A binder for this site on large ribosomal subunit protein bL17 had to reconcile two kinds of chemistry. The site's helices and loops displayed proline, valine and phenylalanine side chains among arginines, lysines and glutamates, so covering the nonpolar surface risked burying charges without partners.

The target sequence was: MKTFAGRKLGRPTASRMMMLRNLATSLLQHEKIITTLPRAKELSRYAEKIITAAKGEVPVTARREVSGKVLNRDVQKKLFEVLVPRYSARSGGYTQIVRTGFRTGDSAPMALIRLIP

The starting antibody Fv was: VH: QVQLVQSGAEVKKPGASVKVSCKASGYTFTAFALHWVRQAPGQGLEWMGRINVALDTIKYAPRLQDRVTMTRDTSTSTVYMELSSLRSEDTAVYYCARDSYFDYGFSYWGQGTTVTVSS VL: DVVMTQSPLSLPVTLGQPASISCKSSQSLVDSFGYTSLNWFQQRPGQSPRRLIYENSNRSSGVPDRFSGSGSGTDFTLKISRVEAEDVGVYYCMQLTLKGTTFGQGTRLEIK

The two are predicted to dock like this:
């Protein structure tokens, strides 16, 4: 019954990916952020993929892989100069999510997501 | 300011070993790689290898891999290059140079260490 | 191994005149992102090498704008628009890949 109109391509997905890239940049920069619980779970997986990509052996290739996901040059610099050395011996589990309650208004479940020290 | 300061000149006999140091300052030592490059008198530059300090991985030039060892000491921010079974053709100036994710390689060089191999 | 071949090996130049140095690689230096891993270095007498150009055409900080790099694929050129006395030295091209690093043989620039 529904049409296959290509006009709907990328609307929710493109907007969600932009939000996810912005949240990932903020998480890497500040090392903790508060957001809704569903976003925190999605961000955790996305941010951990970014850190894994940054641990690539070839410097220039790793930087290029990361550049489409982390939008800020200073945050990219922190990723490679601070975070990669911090996590060089760890294979995953770079983030932690802690529930923080519910947002007033719509009662959305909220969480703190942070980088493991 | 980024600085790479190398150890002083050495005179060695054939068959001995030499260990040259490169002390880094002005940046996060464990976030970068360091290369060793040598230059025999009147000759061009020859790459000897790199140590990726962040990942603790090493790549040696195939010609030298049996005689060269690169190590790091993160407590002193120092990389070492040791060349064993020295020959007269190993007489050269030995340089360290920095490679990082953002500088596209070799933007900073040490001052060079002259190693002379003579009997 | 990637072989880097420079020409000429010796380059006498009159002050104020242009100079051009060629570097050829045995294989393409363009990566899957379209970037070229080729650098140019200057070594003045008695000094450490100094990077002039990175990634084919980008001037390093503090390098005068009379230096420029160009080329693509396997053929690269360093140009000096007006040679000055301080430009005397040896010039090297270099490639940087996963397999390691290779320098050209060097080009000695002299004032005649």

All structures and effects on binding were computed, and none was measured. Numbering ran sequentially along each chain; antibody residues are marked VH or VL, and unmarked residues belong to the target.

In the starting model, VH Y101 and VH F102 of CDR-H3 lay against the surface around R63 and F80, while VL D31, VL F33, VL Y35 and VL E55 surrounded R64. Each variant was made from and compared with the baseline, the best design up to that point.

VH A31S, in CDR-H1, was predicted to be neutral. Serine rested against E81 as alanine had, suggesting that either small side chain fitted. Elsewhere, R63 lost a hydrogen bond with VH Y104 and gained a salt bridge with VL E55. The starting design remained the baseline.

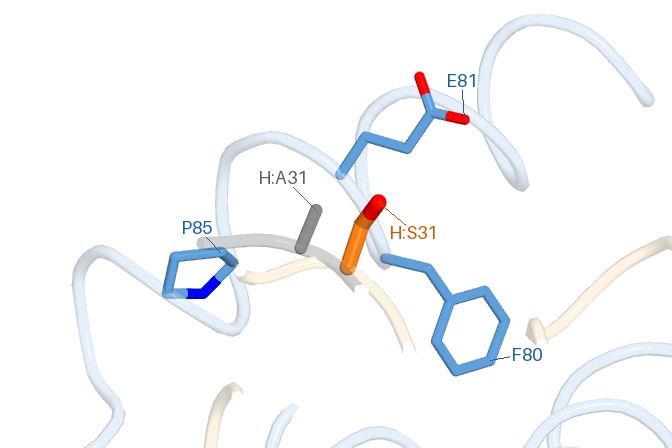
VH A31S is shown with the old side chain in gray, the new one in orange, and target F80, E81 and P85 in blue. Throughout, dashed lines are the polar contacts of just the one model drawn; some don't hold up in repeat predictions, and the text doesn't count them.

In CDR-H3, VH S100M was also predicted to be neutral. Serine had only grazed P59, and the longer methionine merely brushed P59 and E81, so its extra nonpolar surface found little to cover.

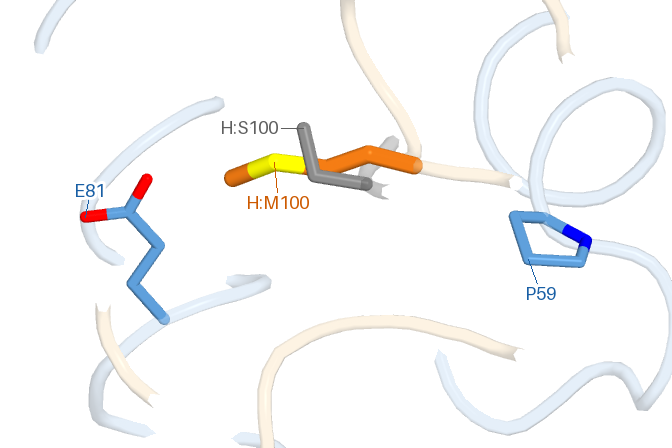
VH S100M is shown with target P59 and E81.

The calculation neither favored nor disfavored VH Y101W, at the next position. Tyrosine had packed against P59, A62 and F80, with a backbone hydrogen bond to R63. Tryptophan covered P59, R63, R73, Q76, K77 and F80 and hydrogen-bonded to E81, but VH F102 lost its contacts with R63, Q76 and K77. The larger ring apparently took over surface from its neighbor for no net gain.

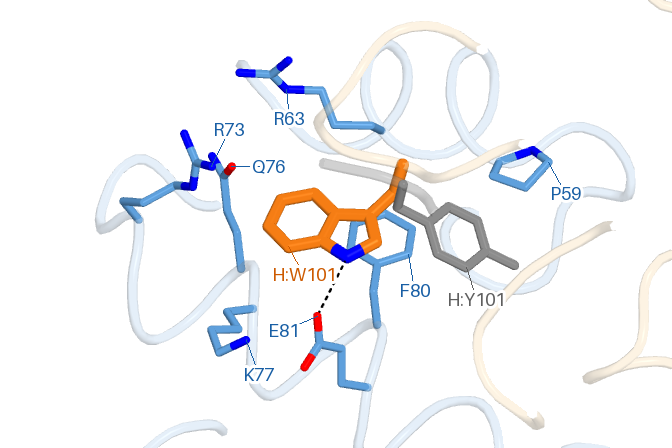
VH Y101W is shown with target P59, R63, R73, Q76, K77, F80 and E81.

VH Y101L was predicted to be deleterious. The variant could not be placed reliably on the target, leaving its contacts unknown. Leucine may have been a poor replacement for a broad, flat ring against P59 and F80.

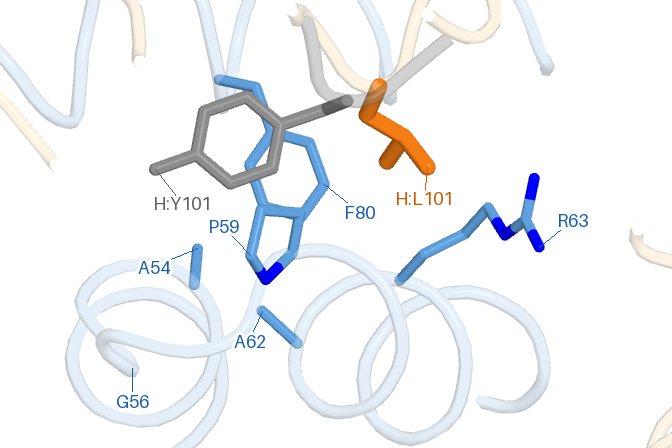
VH Y101L is shown with target residues including P59, A62, R63 and F80.

For VH T57K, in CDR-H2, the prediction was neutral. Lysine lay against E57, which threonine had scarcely reached, but no salt bridge appeared. Opposite charges near a protein surface often gain little from proximity, because water already stabilizes both.

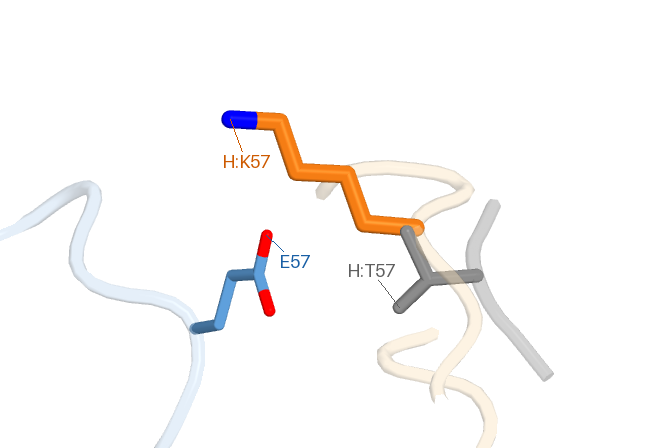
VH T57K is shown with target E57.

VH Y104P, in CDR-H3, was predicted to be beneficial and became the baseline. Tyrosine had packed against R63 and hydrogen-bonded to it, whereas proline sat against V60, a suitable nonpolar partner for its ring. VH T30 also gained contact with P85. Since proline restricts the backbone, it may have steadied the loop as well, helping to outweigh the lost hydrogen bond.

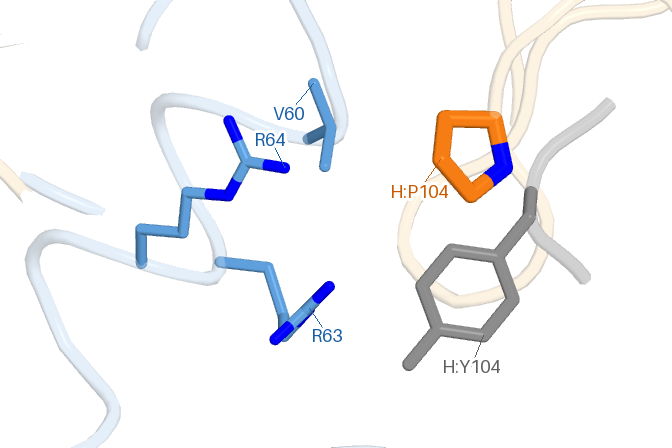
VH Y104P is shown with target V60, R63 and R64.

On this baseline, VL L98I in CDR-L3 was predicted to be neutral and was not retained. Both isomers contacted V58, suggesting that this hydrophobic contact was insensitive to where the side chain branched.

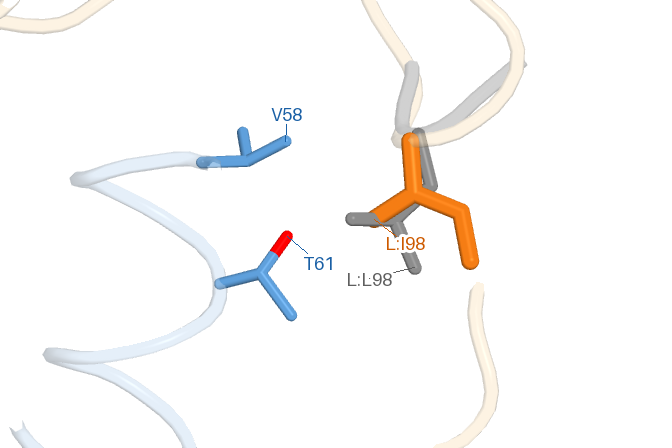
VL L98I is shown with target V58 and T61.

The calculation disfavored VH F102T, in CDR-H3. Phenylalanine had spanned R63, R73, Q76, K77 and F80, while threonine only skimmed R63 and E81. Long polar side chains offer a ring considerable hydrocarbon surface, which threonine was probably too small to cover. VH T30 also left P85. A new hydrogen bond from VH Y101 to the G56 backbone and added packing between VL E55 and R64 evidently did not compensate.

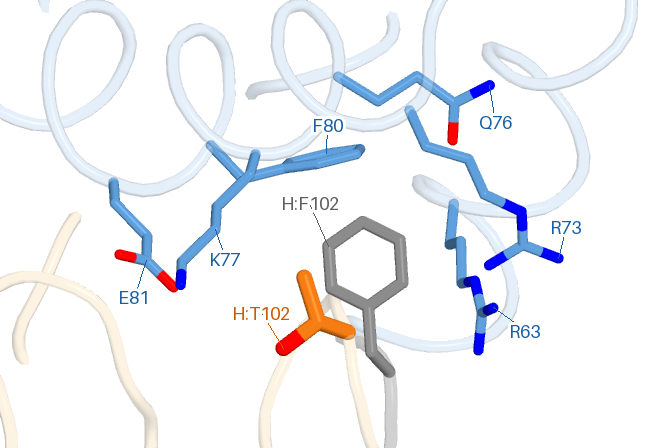
VH F102T is shown with target R63, R73, Q76, K77, F80 and E81.

VH Y101F, which removed only a hydroxyl group, was predicted to be deleterious. Phenylalanine kept the baseline's contacts with P59 and F80 and its backbone hydrogen bond to R63, and also reached A62. The contacts therefore did not explain the result, although the comparison implied some role for the hydroxyl.

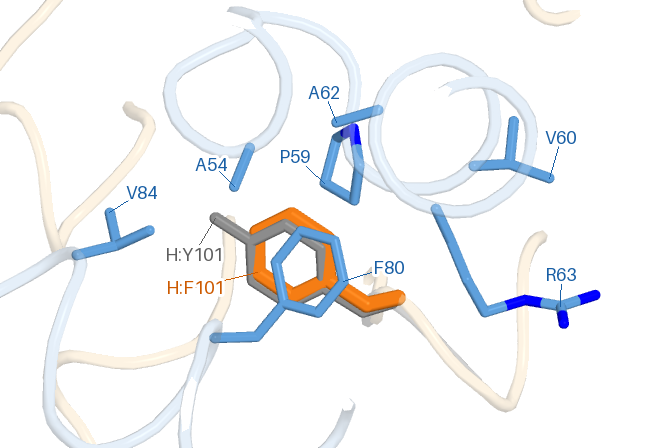
VH Y101F is shown with target residues including P59, A62, R63 and F80.

VH S100L was disfavored by the calculation. Serine had lightly touched P59 and V60, and leucine only brushed P59, but the surrounding interface shifted. VH F32 met P59, VL F33 met T61, and VH Y101 hydrogen-bonded to the G56 backbone. Meanwhile, VH A33 left P59, VH N52 lost its hydrogen bond to the E57 backbone, and VL E55 lost its salt bridge with R64. Branched leucine may have been harder to accommodate than flexible methionine, though methionine had been tried on the earlier baseline.

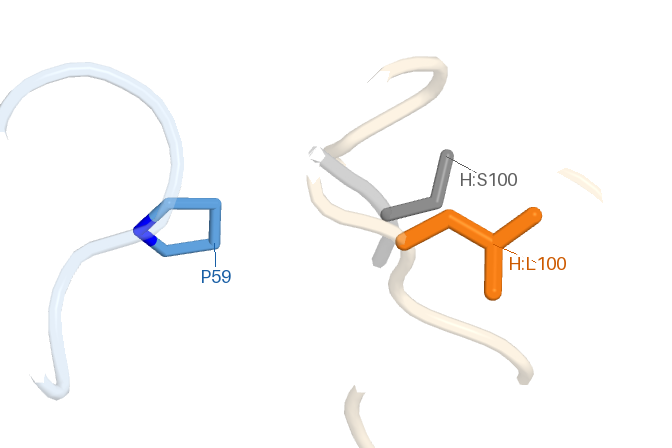
VH S100L is shown with target P59.

A neutral effect was predicted for VH R50M, in CDR-H2. Arginine's salt bridge with E57 disappeared, and methionine made only glancing contact with E57, V58 and P59. However, VH K59 paired with E57 instead, plausibly making up the loss.

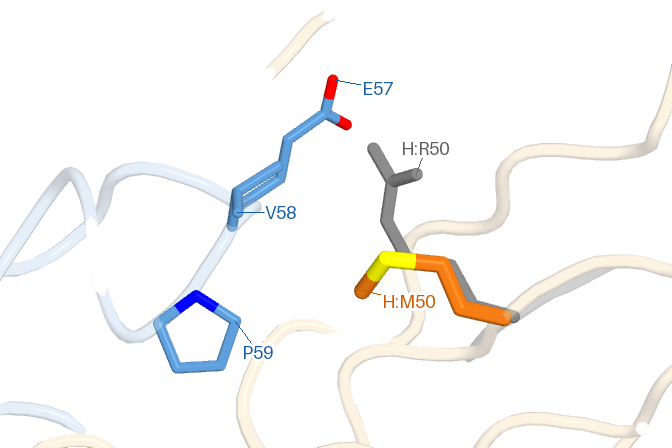
VH R50M is shown with target E57, V58 and P59.

In the same loop, VH L55F was predicted to be strongly deleterious. Leucine had fitted against target K55 and S88, but the phenylalanine variant gave no dependable model of the complex. The rigid, larger ring may have lacked room, an inference that no contacts were available to check.

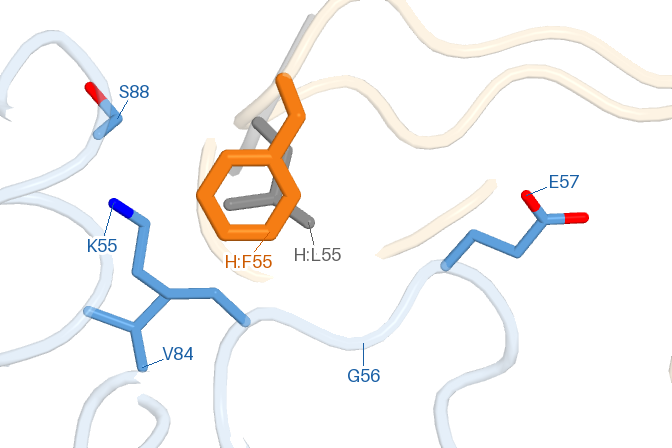
VH L55F is shown with target K55, G56, E57, V84 and S88.

The calculation disfavored VH Y101M. Methionine preserved tyrosine's packing against P59 and F80 and the backbone hydrogen bond to R63, and added packing against R63. No lost contact accounted for the outcome, but a flexible chain may have matched this surface less well than a ring.

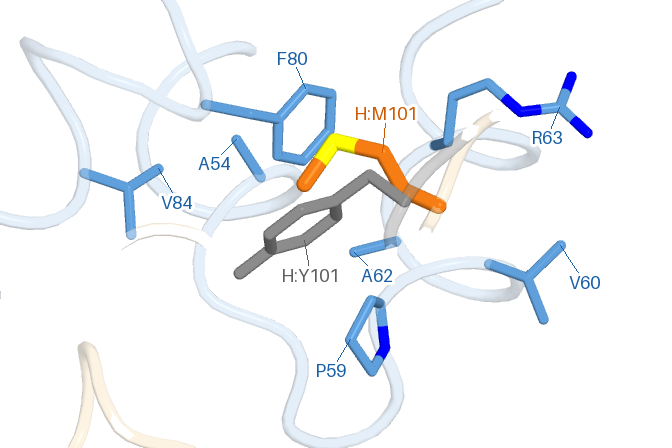
VH Y101M is shown with target residues including P59, R63 and F80.

VH A54T, in CDR-H2, was predicted to be neutral. Alanine had been at the fringe of V84, P85 and S88. Threonine made closer contact with P85 while VH T30 lost its own, so one contact seemingly replaced another.

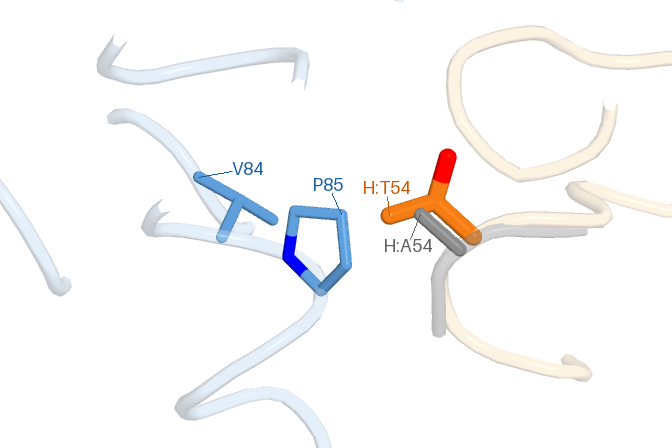
VH A54T is shown with target V84 and P85.

VH Y101K was strongly disfavored by the calculation. No trustworthy arrangement of the complex emerged. In tyrosine's place, lysine would have brought a positive charge beside nonpolar P59 and F80 and near the like charge of R63, a likely source of the penalty.

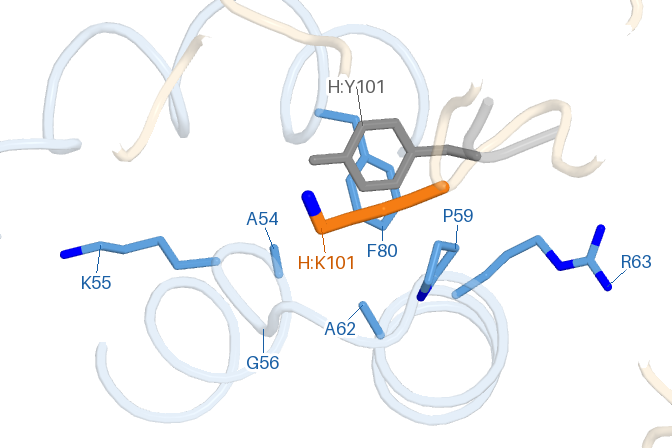
VH Y101K is shown with target residues including P59, A62, R63 and F80.

VL S37D, in CDR-L1, was favored by the calculation and joined VH Y104P in the baseline. Serine had made no consistent target contact, whereas aspartate formed a salt bridge with R64. Arginine can engage several acceptors, which may explain why another carboxylate helped where acidic partners were already present. VH L55 also gained contact with V84.

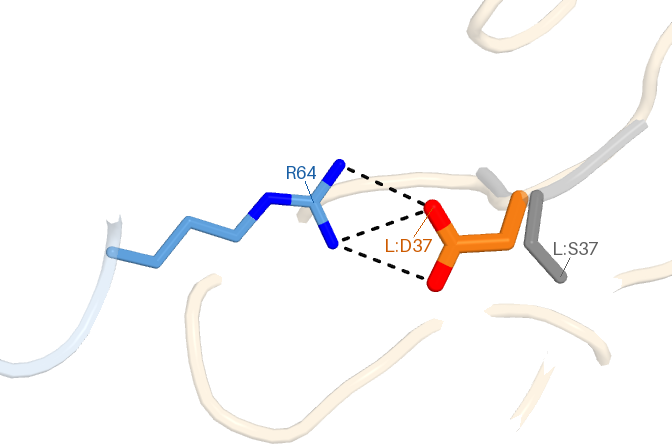
VL S37D is shown with target R64.

VH F29S, in CDR-H1, was predicted to be beneficial and was carried forward. Phenylalanine had lacked any persistent contact with the target, but serine lay against E81. A phenylalanine here usually points into the antibody's own fold, so replacing it may have let the loop settle closer to the target helix.

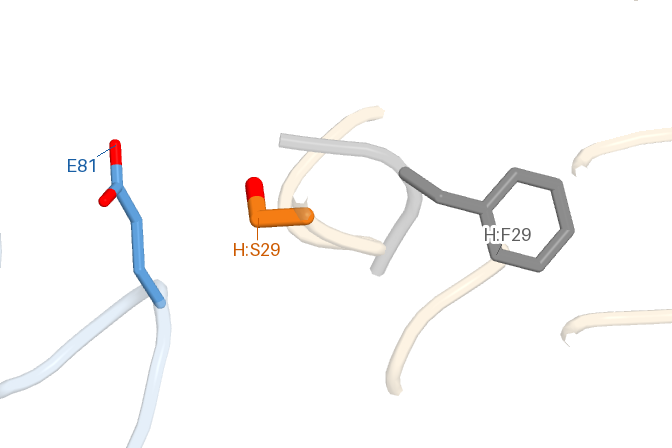
VH F29S is shown with target E81.

The best design overall combined VH F29S, VH Y104P and VL S37D. It was strongly favored over the start by the calculation, and its interface was modelled with confidence.

Its sequence was: VH: QVQLVQSGAEVKKPGASVKVSCKASGYTSTAFALHWVRQAPGQGLEWMGRINVALDTIKYAPRLQDRVTMTRDTSTSTVYMELSSLRSEDTAVYYCARDSYFDPGFSYWGQGTTVTVSS VL: DVVMTQSPLSLPVTLGQPASISCKSSQSLVDSFGYTDLNWFQQRPGQSPRRLIYENSNRSSGVPDRFSGSGSGTDFTLKISRVEAEDVGVYYCMQLTLKGTTFGQGTRLEIK

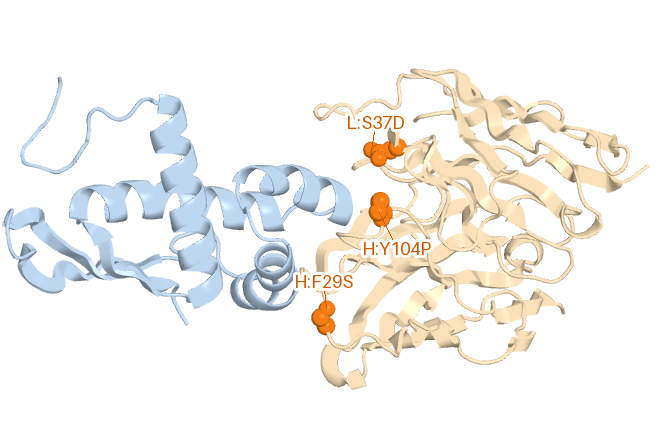
The whole final complex is shown with the target in pale blue, the binder in pale orange, and side chains that differ from the start as orange spheres.

Taken together, the predictions favored an interface centered on aromatic CDR-H3 residues: tyrosine at VH 101 against P59 and F80, and phenylalanine at VH 102 across R63, R73, Q76, K77 and F80. Among the replacements for VH Y101, only tryptophan, another ring bearing a hydrogen-bond donor, was tolerated. Around this center, the calculation preferred proline at VH 104 against V60, a small serine at VH 29 beside E81, and aspartate at VL 37, joining VL D31 and VL E55 around R64. Leucine suited VH 55, and E57 kept a basic partner whether VH R50 or VH K59 supplied it.

The substitutions to avoid, by these predictions, were those that removed the ring or just the hydroxyl at VH 101, shrank VH 102 to threonine, or put leucine at VH 100. The largest computed penalties came from lysine at VH 101 and phenylalanine at VH 55.